Interviewer: The starting design is a nanobody against a DNA-packaging protein.

The target's sequence: MDFLAKVKTALGITSDYMDDLLSVYIDEVKQYMLGAGVDPMVVESEKSTGCIIRGVADLWNYGKGDATLSPYFRERVVQLCREDA

The nanobody's sequence: QVQLVESGGGLVQAGGSLRLSCAASGSTSSILARGWYRQAPGKQRELVAAITSSGYTYYADSVKGRFTLSRDNAKNTVYLQMNSLKPEDTAVYYCNVTDDEDYWGQGTQVTVSS

A model of the two together, with the target as the first chain:
């Protein structure tokens, strides 16, 4: 599933020149979710949209060298781990 | 204001290796990502690898398993180790830093002969 457009809409980003960086952040969030035990098919499903948006927002807002994924994001990942594909 | 200096390009035979370096100077405390782009003649510039402020590394599918991006924060430098080089890797490689704006190096030529 292509999350880029949904992330841009949620963050209010209208330009295209940040698309590469946003795609890198989406990839980072997906890899965290996979490492935490979320099913790969769930990661790519619409069930993950809100979690991916939150994770990217966390990374986007903490770009000043203290980029951490929030407790709220981590709780959403735990919930998704209960989902089966 | 960020200034970027690339080095390490050159001519290499297919299957060979090169290591690119990019030293950054100036105000770097707000950097979102650092990475490498490349541009072959007649093609668009493409993202090759990036490292985010959290330390996450991203690689384009075409280079996964062959290229390794690393950083040395004490020297404010990122490195791109390029192994198992192919003729299609031939391009000008540009160091990039992204914060509120994109900053680019002058480019370093990598040529992979068959």
């Amino acid at each position: 599933m292509d999350f880029l457009a949904k992330v841009k809409t949620a963050l209010g980003i209208t330009s295209d020149y940040m698309d590469d960086l946003l795609s890198v952040y989406i990839d980072e969030v997906k890899q965290y979710m996979l490492g935490a035990g979320v099913d790969p098919m769930v990661v790519e499903s619409e069930k993950s949209t809100g979690c991916i948006i939150r994770g990217v927002a966390d990374l986007w807002n903490y770009g000043k060298g203290d980029a951490t994924l929030s407790p709220y994001f981590r709780e959403r990942v735990v919930q998704l781990c209960r989902e089966d594909a | 204001q960020v200034q970027l200096v690339e080095s390490g390009g050159g001519l290499v035979q297919a299957g060979g290796s090169l290591r690119l370096s990019c030293a950054a100077s100036g105000s770097t405390s707000s950097i979102l990502a650092r990475g490498w782009y490349r541009q072959a003649p007649g093609k668009q510039r493409e993202l090759v690898a990036a490292i985010t402020s959290s330390g996450y590394t991203y690689y384009a599918d075409s280079v996964k398993g062959r290229f390794t991006l690393s950083r040395d924060n004490a020297k404010n430098t990122v490195y791109l180790q390029m192994n198992s080089l192919k003729p299609e890797d031939t391009a000008v490689y540009y160091c990039n830093v992204t914060d509120d704006e994109d900053y680019w190096g002058q480019g370093t030529q990598v040529t992979v002969s068959s």

How does it sit?

Designer: Its CDR2 loop lies against a target helix. Counting sequentially along each chain, without antibody numbering, the binder's Tyr56 and Tyr58 cover the target's Val24 and Asp27, while its Thr52 and Ser54 hydrogen-bond to Glu28. Leu32 in CDR1 rests on the target's Leu21 and Gly63, framework Tyr37 hydrogen-bonds to its Asp20, and CDR3 reaches its Tyr17 and Met18. All structures and outcomes here are computed, and none comes from experiment.

Interviewer: What happens with arginine in place of Tyr56?

Designer: By the model, that mutant is far less likely to bind. The tyrosine lies across the target's Val24, Asp27, Glu28 and Gln31 and hydrogen-bonds to Asp27. Arginine might seem to suit those acids, but it yields no reliable pose, suggesting that charge cannot replace the ring.

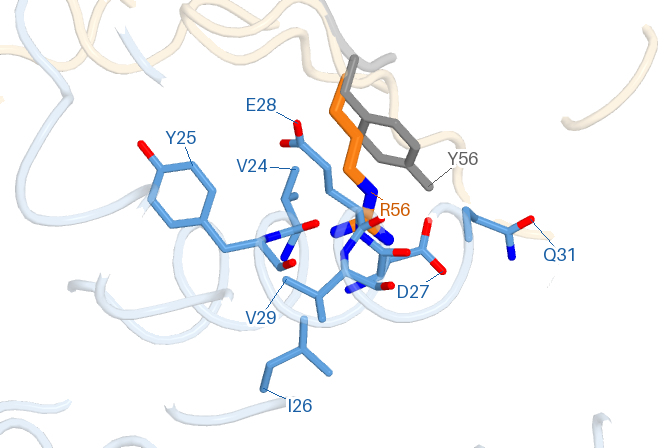
Arginine in place of Tyr56, laid onto the baseline's pose, with the old side chain gray, the new one orange and target residues including Asp27 and Glu28 blue. The close-ups each come from a single predicted structure, whose polar contacts are dashed; only those that persist from model to model count as bonds in the text.

Interviewer: And glutamate in place of Tyr56?

Designer: Predicted binding again becomes far less likely, and the model cannot settle on a pose. Glutamate gives up the ring and probably repels the target's Asp27 and Glu28.

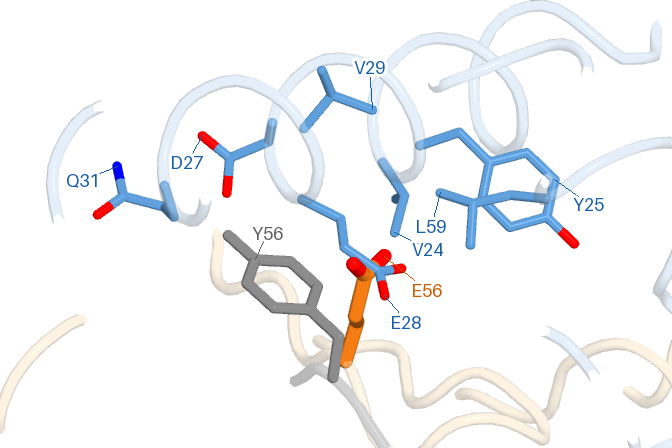
Glutamate in place of Tyr56, laid onto the baseline's pose near the target's Val24, Asp27 and Glu28.

Interviewer: What about phenylalanine in place of Leu32, with arginine in place of Thr52?

Designer: The modelled chance of binding falls steeply. Both original residues meet the target's Tyr25, Leu32 through a backbone hydrogen bond and Thr52 through packing. Larger side chains may crowd that spot, but with paired mutations and no dependable structure, neither can be singled out.

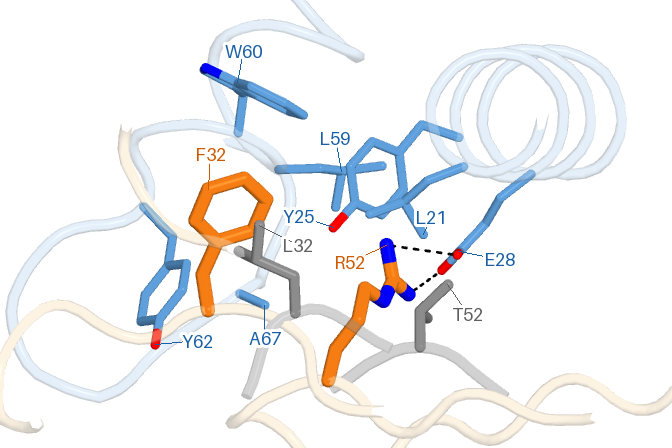
Phenylalanine in place of Leu32 and arginine in place of Thr52, with the target's Leu21, Tyr25, Glu28 and Trp60.

Interviewer: Tyrosine in place of Ser53?

Designer: The model finds it about as likely to bind as the baseline. This CDR2 serine only grazes a target loop. Tyrosine settles against Gly63 and Gly65 there without evident benefit, so serine stays.

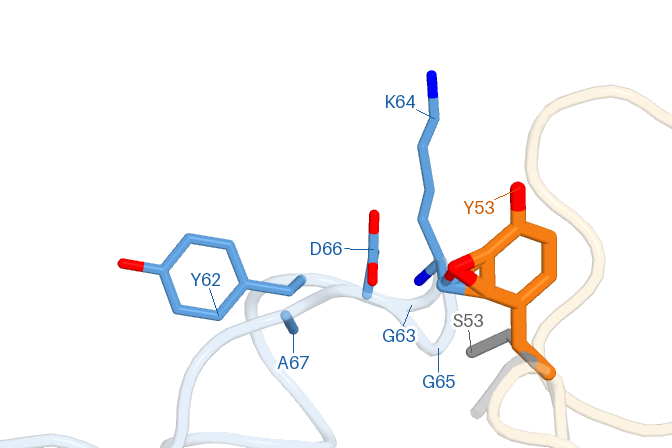
Tyrosine in place of Ser53, beside the target's loop from Tyr62 to Ala67.

Interviewer: How does leucine in place of Thr52 fare, together with aspartate in place of Tyr56?

Designer: That mutant is predicted to be much less likely to bind, and has no trustworthy pose. Leucine cannot make threonine's hydrogen bond to the target's Glu28, and aspartate brings an acid toward its Asp27. Either could be responsible.

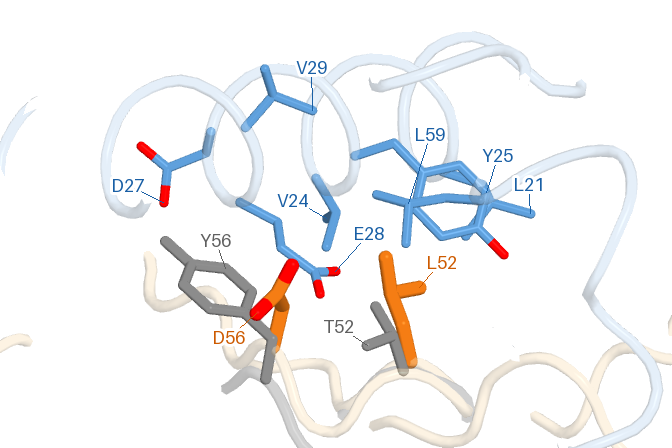
Leucine in place of Thr52 and aspartate in place of Tyr56, laid onto the baseline's pose near the target's Tyr25, Asp27 and Glu28.

Interviewer: Threonine in place of Ser54?

Designer: The computed likelihood of binding is essentially unchanged. Both have a hydroxyl that hydrogen-bonds to the target's Glu28, and the extra methyl seems tolerated. The baseline keeps serine.

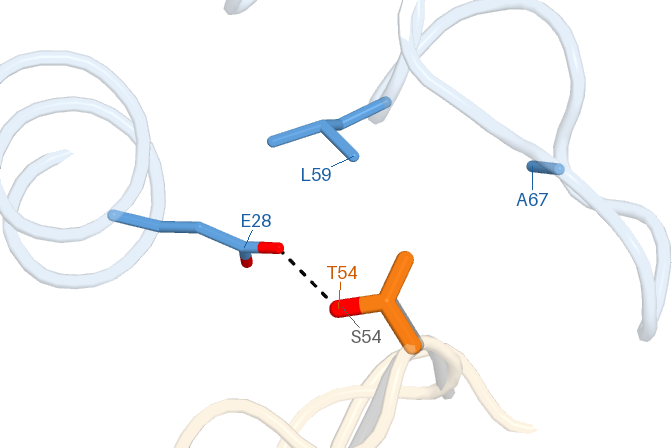
Threonine in place of Ser54, with the target's Glu28, Leu59 and Ala67.

Interviewer: And valine in place of Ser54?

Designer: Binding becomes far less likely in the model, with no convincing pose. Valine is shaped like threonine but lacks the hydroxyl, which points to the hydrogen bond with the target's Glu28 as what matters here.

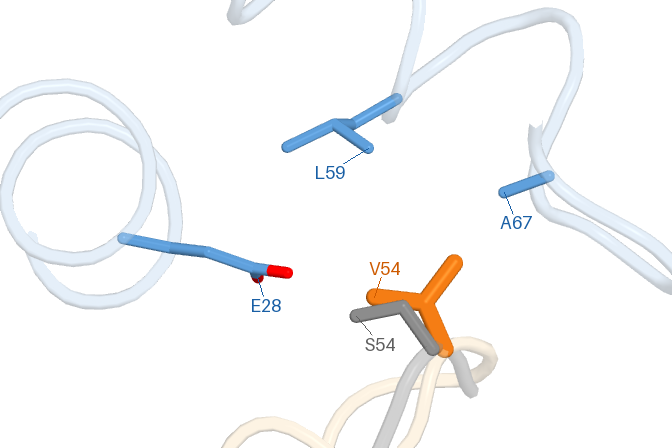
Valine in place of Ser54, with the target's Glu28, Leu59 and Ala67.

Interviewer: What does glutamine in place of Asp102 do?

Designer: It makes the nanobody more likely to bind, by the model, and becomes part of the baseline. In CDR3, aspartate hardly reaches the target's Tyr17, whereas the longer, neutral glutamine packs against it, plausibly explaining the gain. The binder's Ala33 also comes to rest on the target's Leu21.

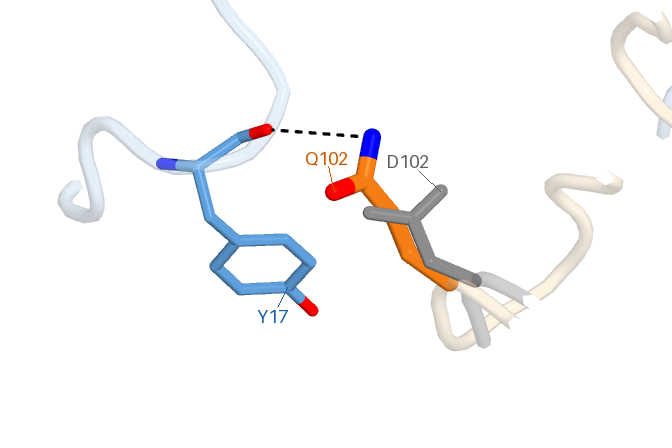
Glutamine in place of Asp102, beside the target's Tyr17.

Interviewer: Valine in place of Thr98?

Designer: The predicted chance of binding rises, so valine is carried forward too. This CDR3 threonine touches the target's Met18 and Leu21. Valine touches only Met18, but may suit that greasy neighbor better. The surroundings also shift: the binder's Glu101 gains a hydrogen bond to the target's Tyr17, and Leu32 trades its contacts with Tyr25 and Trp60 for one with Lys64. The benefit may therefore be partly indirect.

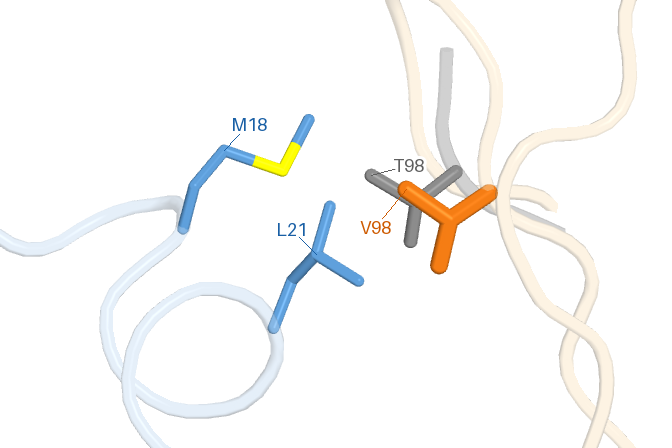
Valine in place of Thr98, with the target's Met18 and Leu21.

Interviewer: Serine in place of Thr52?

Designer: This mutant is less likely to bind than the baseline, the model says. Serine still packs on the target's Tyr25 and hydrogen-bonds to Glu28, so its own contacts don't explain the drop. The missing methyl may loosen the fit, and the binder's Glu101 loses its bond to the target's Tyr17.

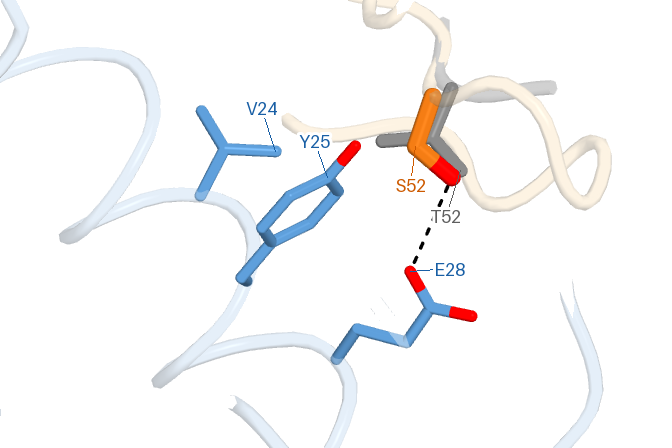
Serine in place of Thr52, with the target's Val24, Tyr25 and Glu28.

Interviewer: What about glutamate in place of Tyr58, plus glycine in place of Asp100?

Designer: Together they leave binding far less likely by prediction, and no firm pose emerges. In the baseline, Tyr58 covers the target's Val24 and Asp27, and Asp100 forms a salt bridge with its Lys64. The mutations remove both ring and bridge and put an acid near Asp27, so their separate costs are unknown.

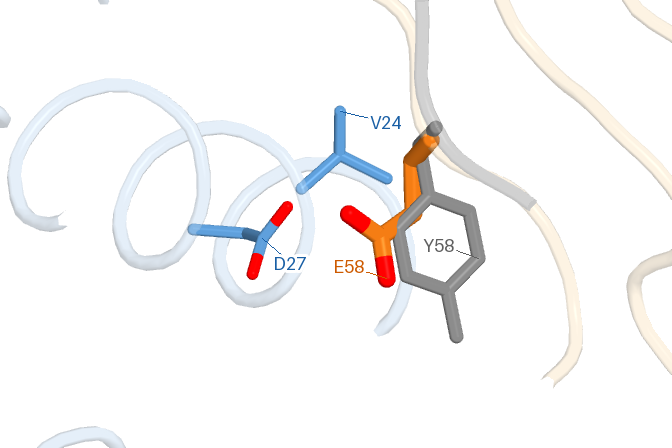
Glutamate in place of Tyr58, laid onto the baseline's pose beside the target's Val24 and Asp27.

Interviewer: Tryptophan in place of Tyr56?

Designer: The model rates it less likely to bind. Tryptophan covers the same target residues but loses the hydrogen bond to Asp27, and contacts shift elsewhere. It does less harm than the charged replacements, which suggests that the ring supplies much of the fit and tyrosine's hydroxyl adds to it.

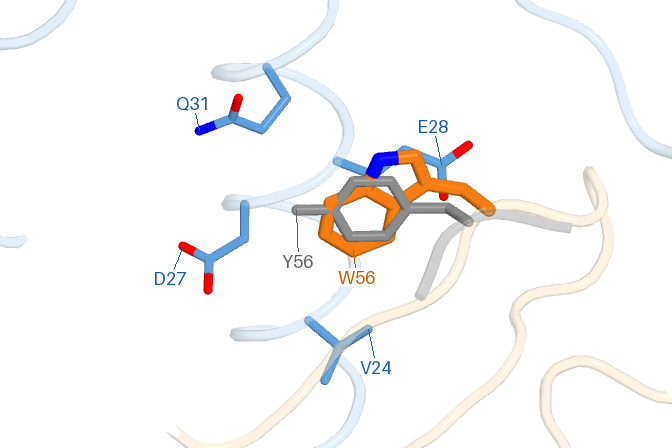
Tryptophan in place of Tyr56, against the target's Val24, Asp27, Glu28 and Gln31.

Interviewer: Aspartate in place of Ser53?

Designer: The modelled odds of binding hardly move, and serine stays. In this baseline it hydrogen-bonds to the backbone of the target's Gly63, while aspartate merely brushes Lys64 and Ala67. The binder's Asp100 also loses its salt bridge, so neither interaction appears essential.

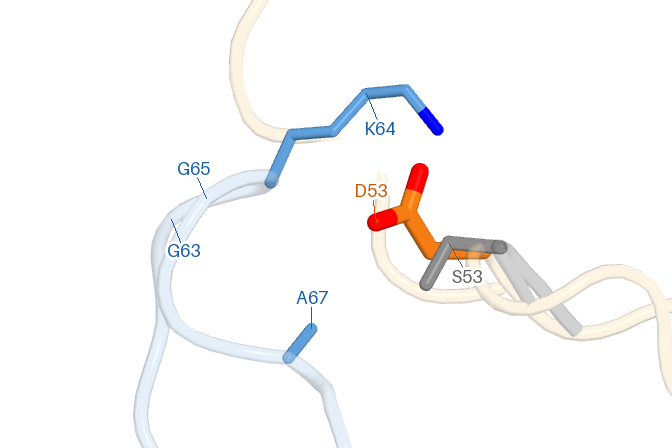
Aspartate in place of Ser53, near the target's Gly63, Lys64 and Ala67.

Interviewer: Methionine in place of Leu32, with threonine in place of Ser54?

Designer: The pair is predicted to be more likely to bind, and both join the baseline. Flexible methionine keeps leucine's contacts with the target's Leu21 and Lys64, leaves Gly63, and reaches the rings of Tyr25 and Trp60. Threonine keeps the bond to Glu28 and adds packing on Ala67, while the binder's Ala50 meets the target's Val24. Threonine alone was neutral in an earlier baseline, which hints at methionine, but methionine is never tested by itself.

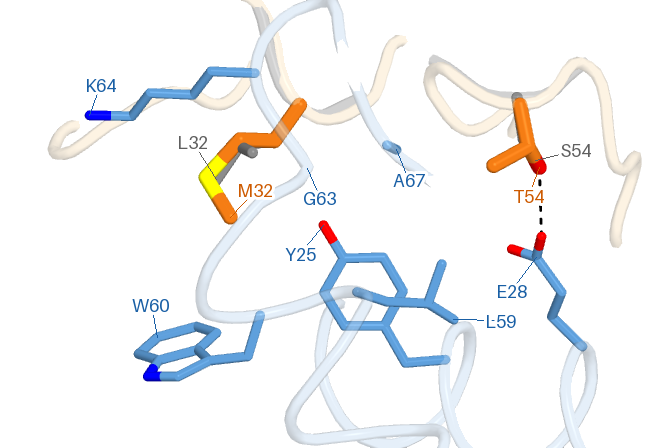
Methionine in place of Leu32 and threonine in place of Ser54, with the target's Tyr25, Glu28, Trp60, Lys64 and Ala67.

Interviewer: Tryptophan in place of Tyr58?

Designer: By the model, it is about equally likely to bind. Either ring packs on the target's Val24 and Asp27, so the larger one apparently adds little, and tyrosine is kept.

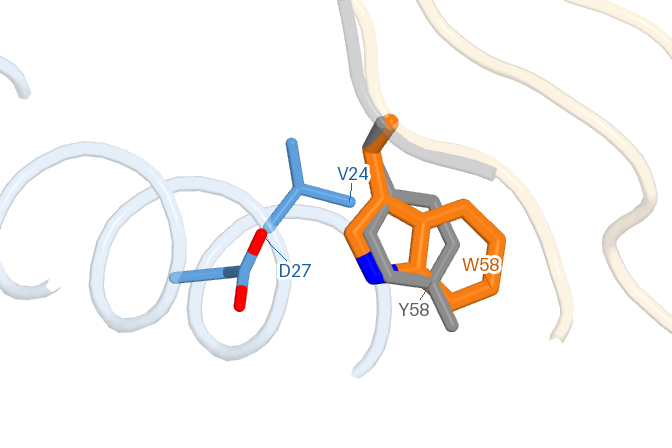
Tryptophan in place of Tyr58, against the target's Val24 and Asp27.

Interviewer: And arginine in place of Tyr56, on this baseline?

Designer: Once more the computed chance of binding plunges, with no credible pose. Tyrosine's hydrogen bond to the target's Asp27 and its packing on Asp27, Glu28 and Gln31 seem necessary despite the gains elsewhere.

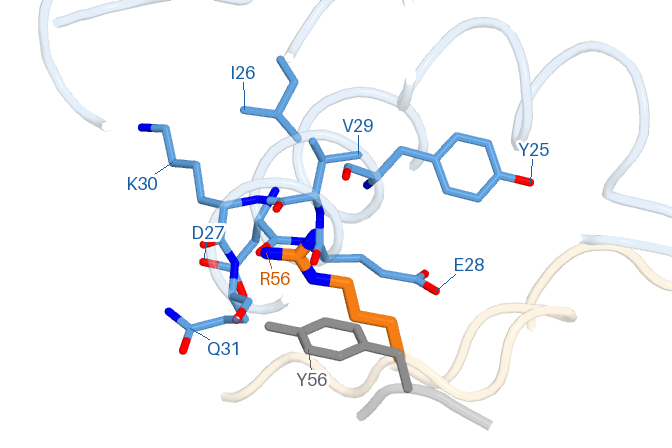
Arginine in place of Tyr56, laid onto the baseline's pose near the target's Asp27, Glu28 and Gln31.

Interviewer: Which design comes out best overall?

Designer: The one carrying Met32, Thr54, Val98 and Gln102. It is predicted to be far more likely to bind than the start, with a confidently modelled interface.

Its sequence: QVQLVESGGGLVQAGGSLRLSCAASGSTSSIMARGWYRQAPGKQRELVAAITSTGYTYYADSVKGRFTLSRDNAKNTVYLQMNSLKPEDTAVYYCNVVDDEQYWGQGTQVTVSS

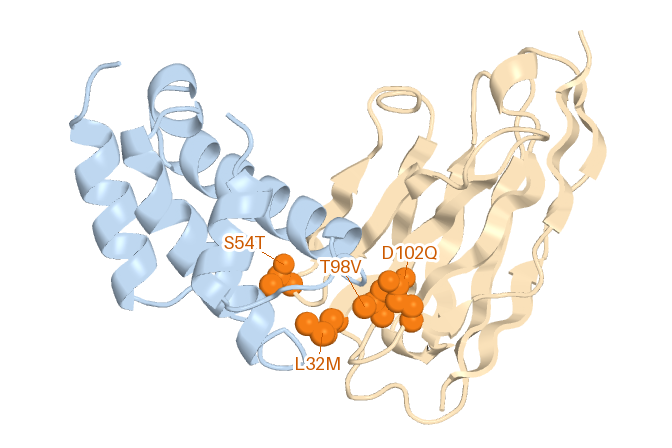
The whole final complex, with the target pale blue, the binder pale orange and the side chains that differ from the start as orange spheres.

Interviewer: So what does this target want from a binder?

Designer: Along the target helix from Val24 to Gln31, the predictions favor tyrosine at binder position 56, an aromatic ring at 58, and small hydroxyl side chains facing Glu28: threonine at 52, and serine or threonine at 54. They favor valine at 98 against the target's Met18, glutamine at 102 against its Tyr17, and, alongside Thr54, methionine at 32 among its Leu21, Tyr25 and Trp60. Position 53 is permissive. They argue against either charge at 56, losing the hydroxyl at 54 and shrinking Thr52. Bulk at 52 and an acid at 58 also look risky, though those appear only in paired mutations.